Researcher: What is the target, and where on it does the binder sit?

Modeller: The target is VapC, a bacterial ribonuclease that serves as the toxin of a toxin-antitoxin pair. The binder is a nanobody, numbered sequentially along its chain.

Target, VapC: MPSTPTEALLDVNVVIASVFADHVNHAVARKFVEGLARFHTTPTIQGGFLRFATRPWKNERKEEQPPRLTMAAALARLREFTSVSGHAFLPDDAPFTNLGLRSMQGHRQWTDAYLLHLARAHGLALVSLESRMSNLDDAAKPVLFVVA

Starting nanobody: QVQLVESGGGSVQAGGSLRLSCAASGNTSSIKIMGWFRQAPGKEREGVAALRTSDGNTYYADSVKGRFTVSLDNAKNTVYLQMNSLKPEDTALYYCAATASGSGGRGFLRGFVDYWGQGTQVTVSA

Predicted complex (target, then binder):
Amino acid sequence: MPSTPTEALLDVNVVIASVFADHVNHAVARKFVEGLARFHTTPTIQGGFLRFATRPWKNERKEEQPPRLTMAAALARLREFTSVSGHAFLPDDAPFTNLGLRSMQGHRQWTDAYLLHLARAHGLALVSLESRMSNLDDAAKPVLFVVA
Amino acid sequence: QVQLVESGGGSVQAGGSLRLSCAASGNTSSIKIMGWFRQAPGKEREGVAALRTSDGNTYYADSVKGRFTVSLDNAKNTVYLQMNSLKPEDTALYYCAATASGSGGRGFLRGFVDYWGQGTQVTVSA
């Protein structure tokens, strides 16, 4: 198992879980992020958070729900999160055309492949709640750390 | 839901003292850490002091250690900040803050906070 990182790029699901107190993984995600000396978000990750917070959604009973937040409120929550000591902005500075095609099977995987690539290019772990991304990572020198 | 209301801000000469109060209301039993932040004009908001409600342990920014004391009156759900030996650089808008997600005082001072007050101004003149 890889050692627990002290600095990481955060996948969007970690940011979401850390911010929303009613998220099933809130406690574990919040505790993990609080343990990082430094953590990064990119425009891609920040945009993913804003989209999640402001779109309609369906609950476990498949009932349509209004957006969790207005855009103004979502931006305010993102501003608070990125103002935490130890947060650093990370630009999306890896061209998508440089992504390898290795193991990409569907349209949803390009974002995961991109985040793994970006983390590696910056010498960072990518911290995620999603273990299925490991299929896109370098098995010999992985950058993915899954929060359990 | 928790509401926080600060009071006690004001103007004081350097070397003076001031005591801030913050009354918590609502679901106060959920609060694990309470404390104080401050923001001077043109600067980022910074953690000042924190108190963990379970054991009373306190945590302070290096810039205020020995001068400021955070304390809690459980019966009133009120946290206090006693500020002594005030300096002009302590001039700021002071915010009460609280979290229901338990990490510890160091995480709190970094800005992992669930609830914010409106702020109370402290001005220290030379």

Modeller: Nothing described here was made or assayed; every structure and every binding effect is a computed prediction. The target's site is mostly helix, with His26, Ala27, Arg30, Lys31, Val33 and Glu34 along one stretch and Glu80 and Phe81 on another. Phe39 and Val84 add greasy surface, and the loops bring Ala21, Leu36, Ala37 and Ser85. So it mixes both charges with a hydrophobic patch.

Researcher: How does the starting nanobody engage it?

Modeller: Mainly through CDR3. The binder's Arg110 hydrogen-bonds to the backbone of target Glu34, Leu36 and Ser85. Its Phe112 lies against target Arg30, Val33, Glu34, Phe39 and Val84, and its Asp114 forms a salt bridge with target Arg30. Binder Thr99, Ser101 and Ser103 add hydrogen bonds to target Arg30, His26 and Glu34. From the framework, binder Arg45 pairs with target Glu80.

Researcher: The first candidate is a single CDR3 edit, Thr99Asn. What happens?

Modeller: In the parent, Thr99 hydrogen-bonds to target Arg30. With asparagine, predicted affinity decreases, and the parent stays. Asn99 only grazes Arg30, so the lost hydrogen bond is a likely reason, even though the new side chain is also polar.

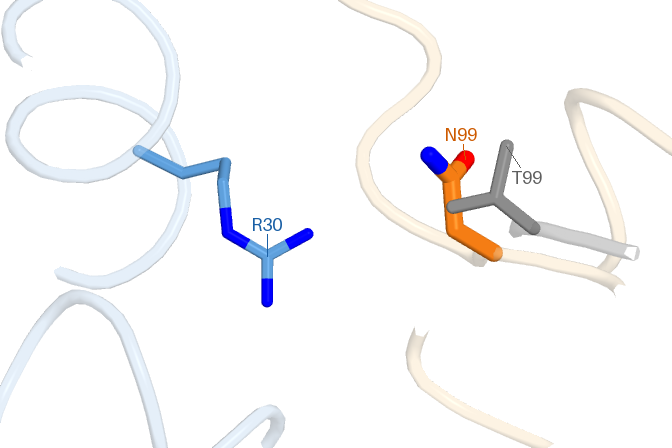
Thr99Asn beside target Arg30, with the old side chain in gray, the new one in orange and the target in blue. Dashes in these pictures mark polar contacts in a single prediction; a bond that most other predictions lack is treated as absent in the text.

Researcher: Next, Thr99Asn returns together with Gly104Asp and Leu109Phe, all in CDR3. Does the company matter?

Modeller: Gly104 and Leu109 have no steady target contact in the parent. This candidate is predicted to bind more tightly, and it becomes the parent. Asp104 and Phe109 still touch nothing steadily, and Asn99 again only grazes Arg30. Elsewhere, binder Asp114 now also packs against target Ala21, while Phe112 loses its backbone hydrogen bond to Arg30. The gain may come from the loop's shape, but the edits can't be separated.

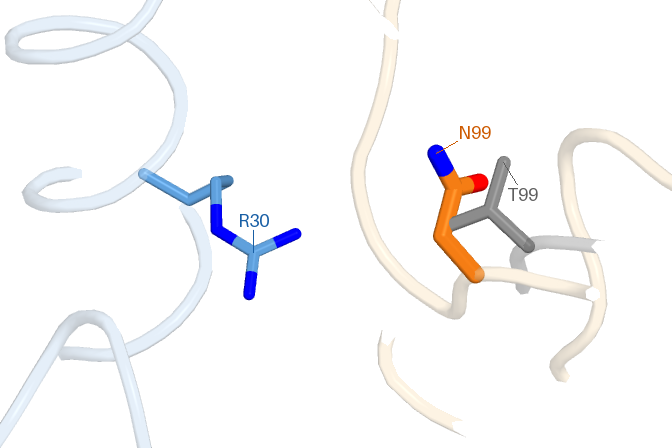
Thr99Asn, as it appears in the triple edit, beside target Arg30.

Researcher: From that parent, take Asp104Tyr, Gly111Glu and Asp114Tyr together.

Modeller: Asp104 is free of the target, Gly111 just brushes Val84, and Asp114 holds target Arg30 by a salt bridge while resting on Ala21. The calculation strongly disfavors the trio, so the parent stays. The model cannot place this variant with confidence, so its new contacts are unknown. Losing the negative charge opposite Arg30 probably hurts, though the other two edits may share the blame.

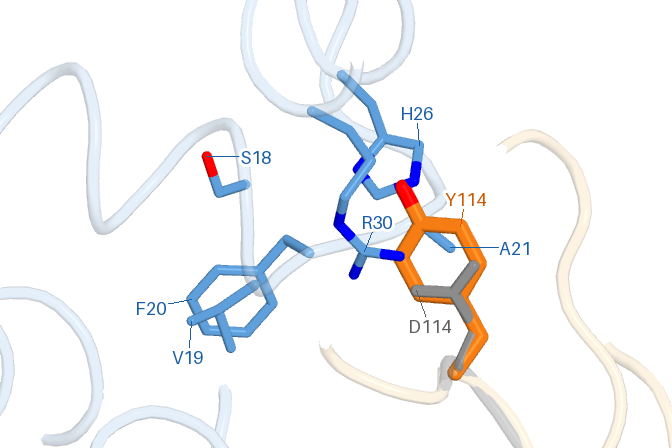
Asp114Tyr laid onto the earlier design's pose, near target Ala21, His26 and Arg30.

Researcher: And Arg110Met, Val113Gln and Asp114Trp?

Modeller: Arg110 makes the hydrogen bonds to the target's backbone, Val113 lightly meets Arg30, and Asp114 has its salt bridge. This candidate is computed to be very unfavorable, and the parent stays. Again no reliable pose emerges. Two charged side chains are replaced by uncharged ones, which is a plausible cause, but no single edit can be blamed.

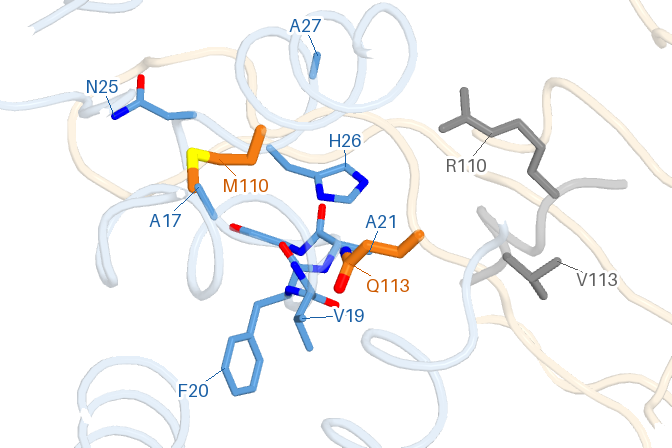
Arg110Met and Val113Gln laid onto the earlier design's pose, near target Ala21, His26 and Ala27.

Researcher: Now a single edit, Phe108Trp, one aromatic for another.

Modeller: Phe108 has no steady contact with the target. Predicted affinity increases, and the tryptophan version becomes the parent. Trp108 doesn't touch the target either. Around it, binder Tyr115 gains packing on target Ala21, while Arg45 loses its salt bridge with Glu80. The larger aromatic ring may help the loop hold its shape, but the contacts don't show that directly.

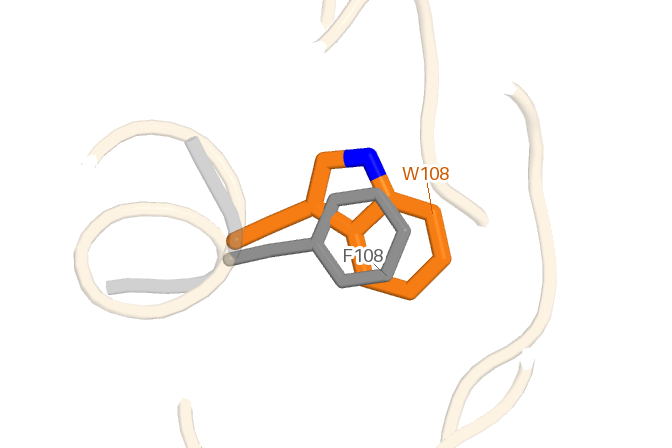
Phe108Trp, with no target residue close enough to be drawn.

Researcher: What about Asn99Asp, Phe109Tyr and Arg110Tyr?

Modeller: Asn99 grazes Arg30, Phe109 is free, and Arg110 has its backbone hydrogen bonds to target Glu34, Leu36 and Ser85. The result is a large predicted loss, and the parent stays. The variant's pose is too uncertain to read. Tyrosine lacks arginine's positive charge and has fewer hydrogen-bonding groups, which probably matters here, though three edits changed at once.

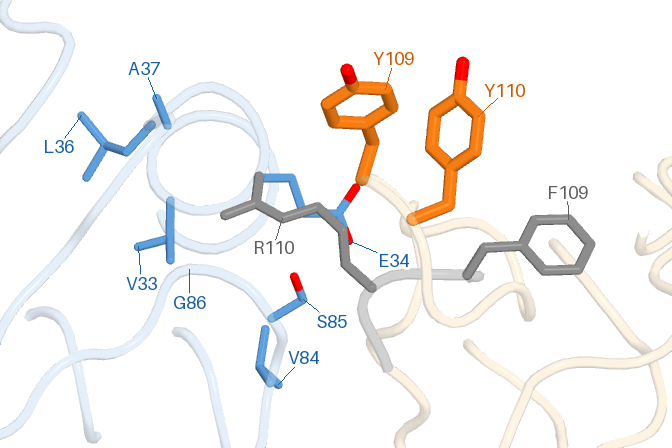
Arg110Tyr and Phe109Tyr laid onto the earlier design's pose, near target Glu34, Leu36, Val84 and Ser85.

Researcher: Then Gly111Arg, Phe112Met and Asp114Leu.

Modeller: Gly111 brushes Val84, and Phe112 covers the patch formed by target Arg30, Val33, Glu34, Phe39 and Val84. Asp114 has its salt bridge with Arg30, plus a hydrogen bond to His26 and packing on Ala21. The set is predicted to bind far more weakly, so the parent stays. No trustworthy contacts can be listed. Leucine can't replace the charge of Asp114, which is one likely factor among three edits.

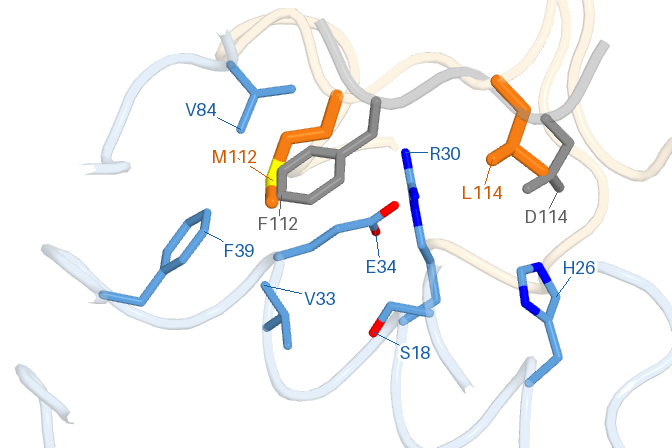
Phe112Met and Asp114Leu near target His26, Arg30, Val33, Phe39 and Val84.

Researcher: Phe112Met comes up again, this time with Ser101Tyr.

Modeller: Ser101 rests on target Arg30, and Phe112 covers the greasy patch. The calculation sees almost no difference, and the parent is kept. Tyr101 spreads over His26, Ala27, Arg30 and Glu34 and hydrogen-bonds to Glu34, while Met112 keeps Val33, Glu34, Phe39 and Val84 but drops Arg30. Perhaps the tyrosine's added contacts offset a poorer fit at 112; the pair alone can't settle it.

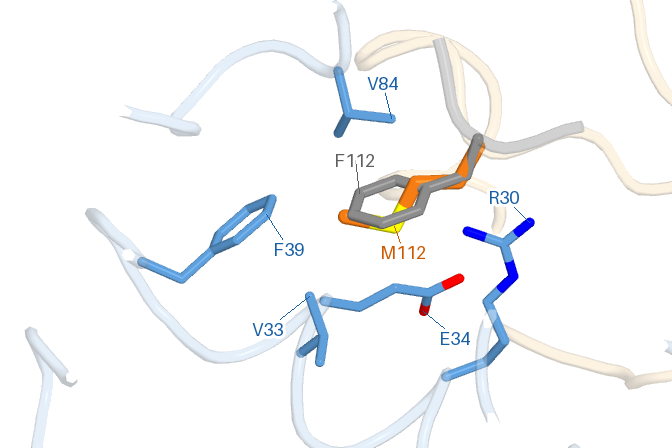
Phe112Met against target Arg30, Val33, Glu34, Phe39 and Val84.

Researcher: Consider Ser101Thr, Arg110Tyr and Tyr115Ala.

Modeller: Ser101 rests on Arg30, Arg110 bonds to the target's backbone, and Tyr115 packs on target Ala21. Together the edits are strongly disfavored by the calculation, and the parent stays. The model offers no dependable placement. Both the arginine's charge and the tyrosine's ring are gone, and either loss could contribute.

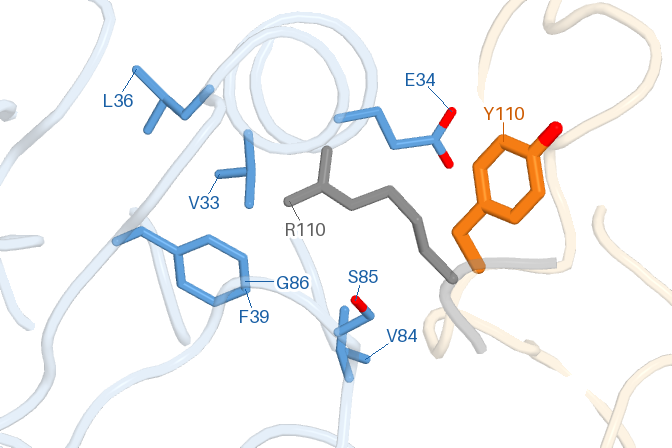
Arg110Tyr laid onto the earlier design's pose, near target Glu34, Leu36, Val84 and Ser85.

Researcher: And Ser101Ile, Arg110Tyr and Gly111Glu?

Modeller: The old residues are the Arg30 neighbor, the backbone-bonding arginine, and a glycine just touching Val84. Predicted affinity decreases sharply, and the parent stays. The new contacts can't be read. Swapping a positive side chain for a neutral one while adding a negative one at 111 may suit this site poorly, with target Glu34 and Glu80 in the area.

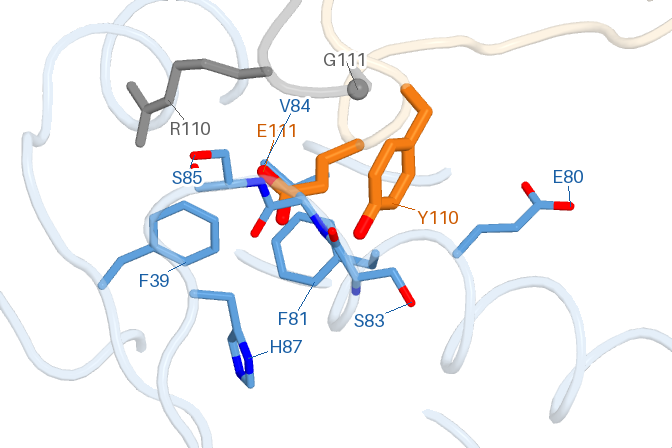
Arg110Tyr and Gly111Glu laid onto the earlier design's pose, near target Phe39, Glu80, Val84 and Ser85.

Researcher: Phe112His by itself should be easier to interpret.

Modeller: Phe112 packs on target Arg30, Val33, Glu34, Phe39 and Val84. The single edit is computed to be highly unfavorable, and the parent stays. His112 keeps all of those neighbors except Val33, and Arg110 even gains a hydrogen bond to the backbone of Ala37. The contact list therefore looks much the same; the likely reason is that histidine is more polar than phenylalanine and suits a greasy patch less well.

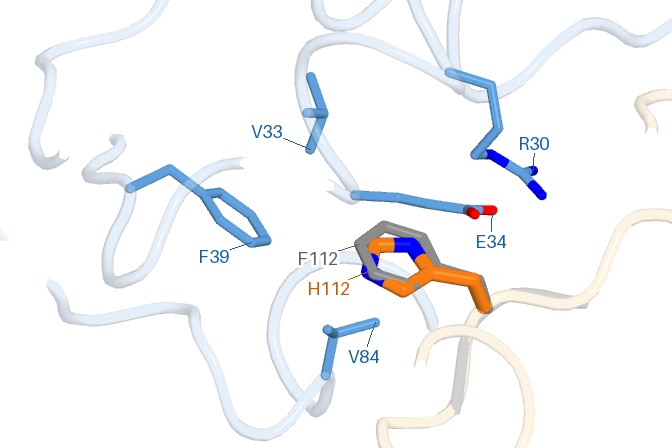
Phe112His against target Arg30, Val33, Glu34, Phe39 and Val84.

Researcher: Now two valines: Asn99Val and Gly107Val.

Modeller: Asn99 grazes Arg30 and Gly107 grazes Glu34. The pair is predicted to bind much more weakly, and the parent stays. Val99 still only grazes Arg30, while Val107 packs on Glu34. The contacts don't explain so large a drop. Placing a hydrophobic side chain against a charged one may be part of it.

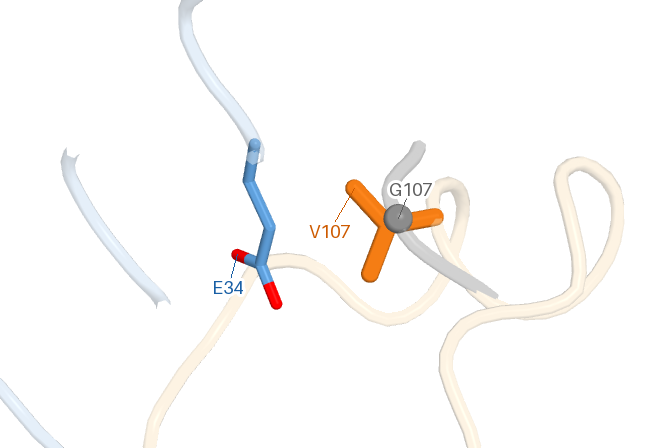
Gly107Val beside target Glu34.

Researcher: Ser101Gly, Ser103Glu and Phe112Leu come next.

Modeller: Ser101 sits on Arg30, Ser103 lightly meets Glu34, and Phe112 fills the patch. This candidate is disfavored by the calculation, plainly but not drastically, and the parent stays. Glu103 wins a salt bridge with target Lys31. Leu112, however, gives up Val33 and Phe39 while gaining Phe81, and binder Trp116 no longer packs on Glu80. The new salt bridge apparently doesn't cover the losses, whichever edit causes them.

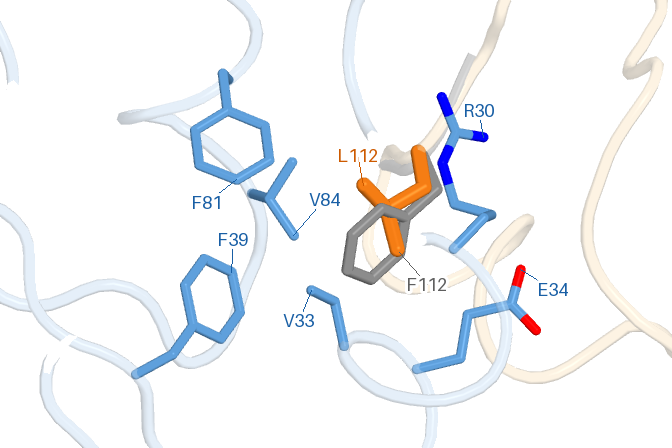
Phe112Leu near target Arg30, Val33, Phe39, Phe81 and Val84.

Researcher: What of Arg110Asp, Asp114Glu and Tyr115Pro?

Modeller: Arg110 bonds to the target's backbone, Asp114 pairs with Arg30 and hydrogen-bonds to His26, and Tyr115 packs on Ala21. A large loss is predicted, and the parent stays. There is no confident pose to examine. Reversing the charge at 110, close to target Glu34, is a likely problem, but Asp114Glu and Tyr115Pro are not isolated.

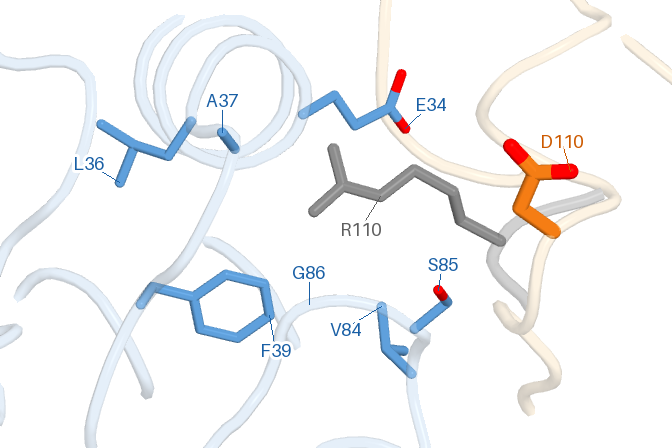
Arg110Asp laid onto the earlier design's pose, near target Glu34, Leu36, Val84 and Ser85.

Researcher: Ser101Gly on its own, then.

Modeller: Ser101 packs on target Arg30. Removing its side chain leaves predicted affinity essentially unchanged, so the parent is kept. Gly101 makes a backbone hydrogen bond to target His26, which may compensate for the lost packing. The serine side chain seems to matter little.

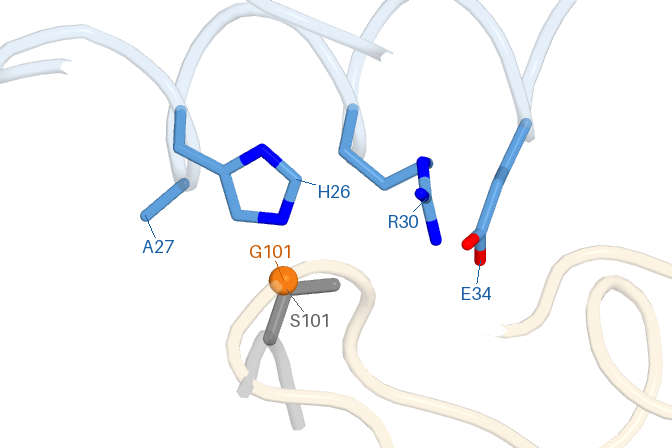
Ser101Gly near target His26, Ala27, Arg30 and Glu34.

Researcher: And the opposite in size, Ser101Trp, along with Val113Gln?

Modeller: Ser101 rests on Arg30, and Val113 touches it lightly. The pair is computed to be far less favorable, and the parent stays. Trp101 packs on target Ala27, Arg30, Lys31 and Glu34, and Gln113 brushes Arg30 and Arg77, but binder Trp116 loses its packing on Glu80. The bulky ring may disturb the rest of the interface; extra contact at 101 clearly doesn't guarantee a gain.

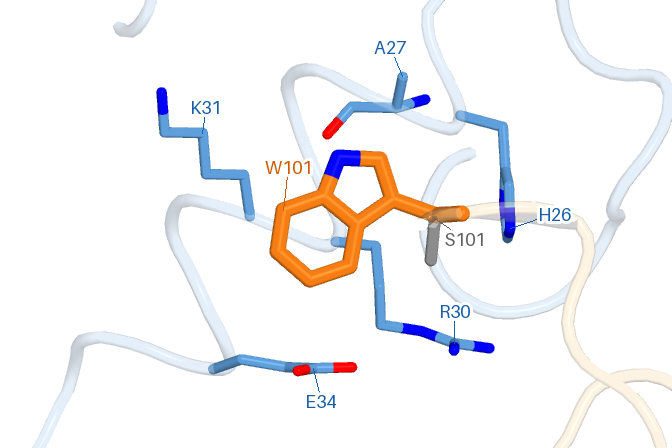
Ser101Trp near target His26, Ala27, Arg30, Lys31 and Glu34.

Researcher: Try Ser103Lys, Arg110Tyr and Gly111Val.

Modeller: Ser103 lightly meets Glu34, Arg110 has its backbone hydrogen bonds, and Gly111 brushes Val84. The calculation heavily disfavors the combination, and the parent stays. The pose is unreliable, so whether Lys103 reaches Glu34 is unknown. The loss of arginine at 110 is again a reasonable suspect, not a proven one.

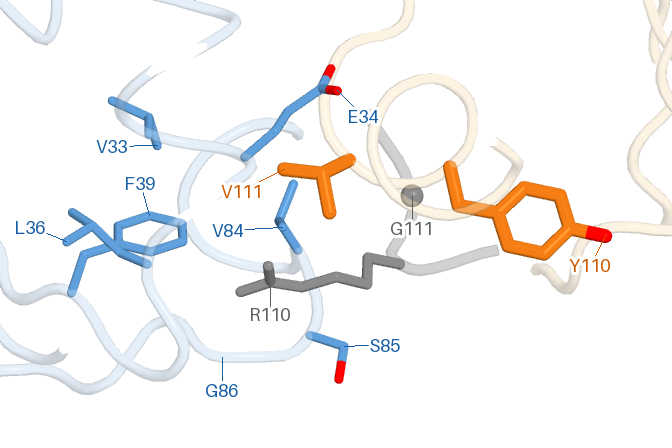
Arg110Tyr and Gly111Val laid onto the earlier design's pose, near target Glu34, Phe39, Val84 and Ser85.

Researcher: Arg52Ser in CDR2 with Gly105Ala in CDR3?

Modeller: Neither Arg52 nor Gly105 has a steady target contact. The pair is favored by the calculation and becomes the parent. Ser52 and Ala105 don't touch the target either. Nearby, binder Ser103 gains a hydrogen bond to target Arg30 and Asp104 a backbone hydrogen bond to Glu34, although Asp104's like charge sits close to that glutamate; Ser101 no longer packs on Arg30. Alanine may make the loop less flexible than glycine does, but the edits aren't separated.

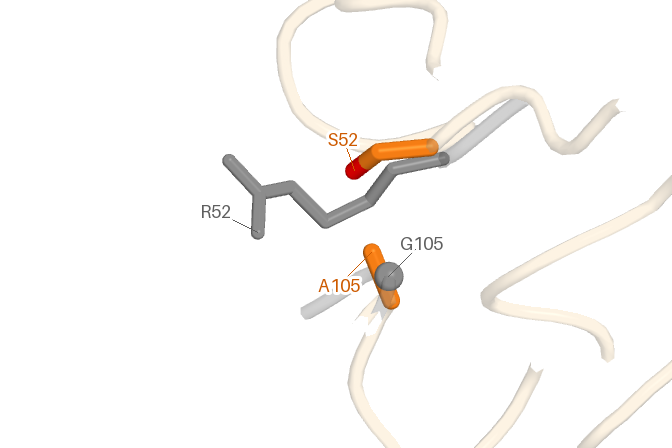
Arg52Ser and Gly105Ala, with no target residue close enough to be drawn.

Researcher: Where does that leave the design?

Modeller: This last parent is the overall best, predicted to bind far more tightly than the start. It carries Arg52Ser, Thr99Asn, Gly104Asp, Gly105Ala, Phe108Trp and Leu109Phe.

Final nanobody: QVQLVESGGGSVQAGGSLRLSCAASGNTSSIKIMGWFRQAPGKEREGVAALSTSDGNTYYADSVKGRFTVSLDNAKNTVYLQMNSLKPEDTALYYCAANASGSDARGWFRGFVDYWGQGTQVTVSA

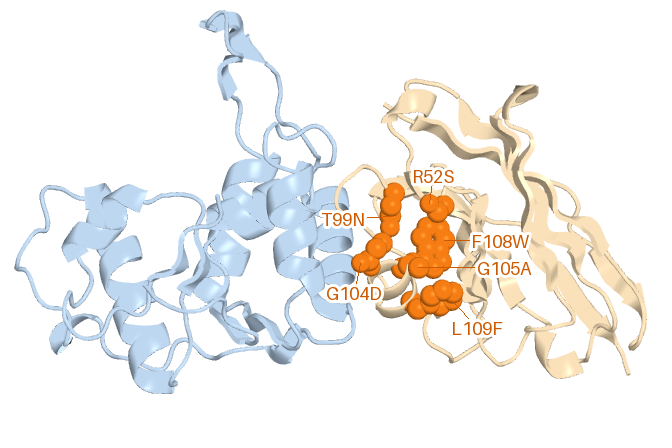
The whole final complex, with the target in pale blue, the binder in pale orange and the side chains that differ from the start as orange spheres.

Researcher: So what does this target want from a binder?

Modeller: The predictions favor keeping arginine at binder position 110, where it hydrogen-bonds to the backbone of target Glu34, Leu36 and Ser85. Tyrosine, methionine and aspartate there all came with large losses, though always alongside other edits. They also favor aspartate at 114, facing target Arg30; tyrosine, tryptophan, leucine and even glutamate fared badly, again in company.

Position 112 wants a large hydrophobic side chain, ideally phenylalanine, against Val33, Phe39 and Val84. Histidine alone is strongly disfavored; methionine held level only beside Ser101Tyr, and leucine appeared in a weaker trio.

Position 101 is forgiving of glycine, but tryptophan came with a large loss. Glycine at 111 looks safest, since glutamate, arginine and valine all appeared in poor combinations. Keeping Tyr115 on Ala21 also seems prudent, though its replacements were never tested alone.

Researcher: And where do the gains come from?

Modeller: From residues that mostly don't touch the target. Phe108Trp is the one gain isolated to a single edit; the others arrived in groups, and Thr99Asn alone was unfavorable. The predictions favor leaving the charged and greasy anchors alone and adjusting the loop around them, while avoiding bulk or charge added merely to collect contacts.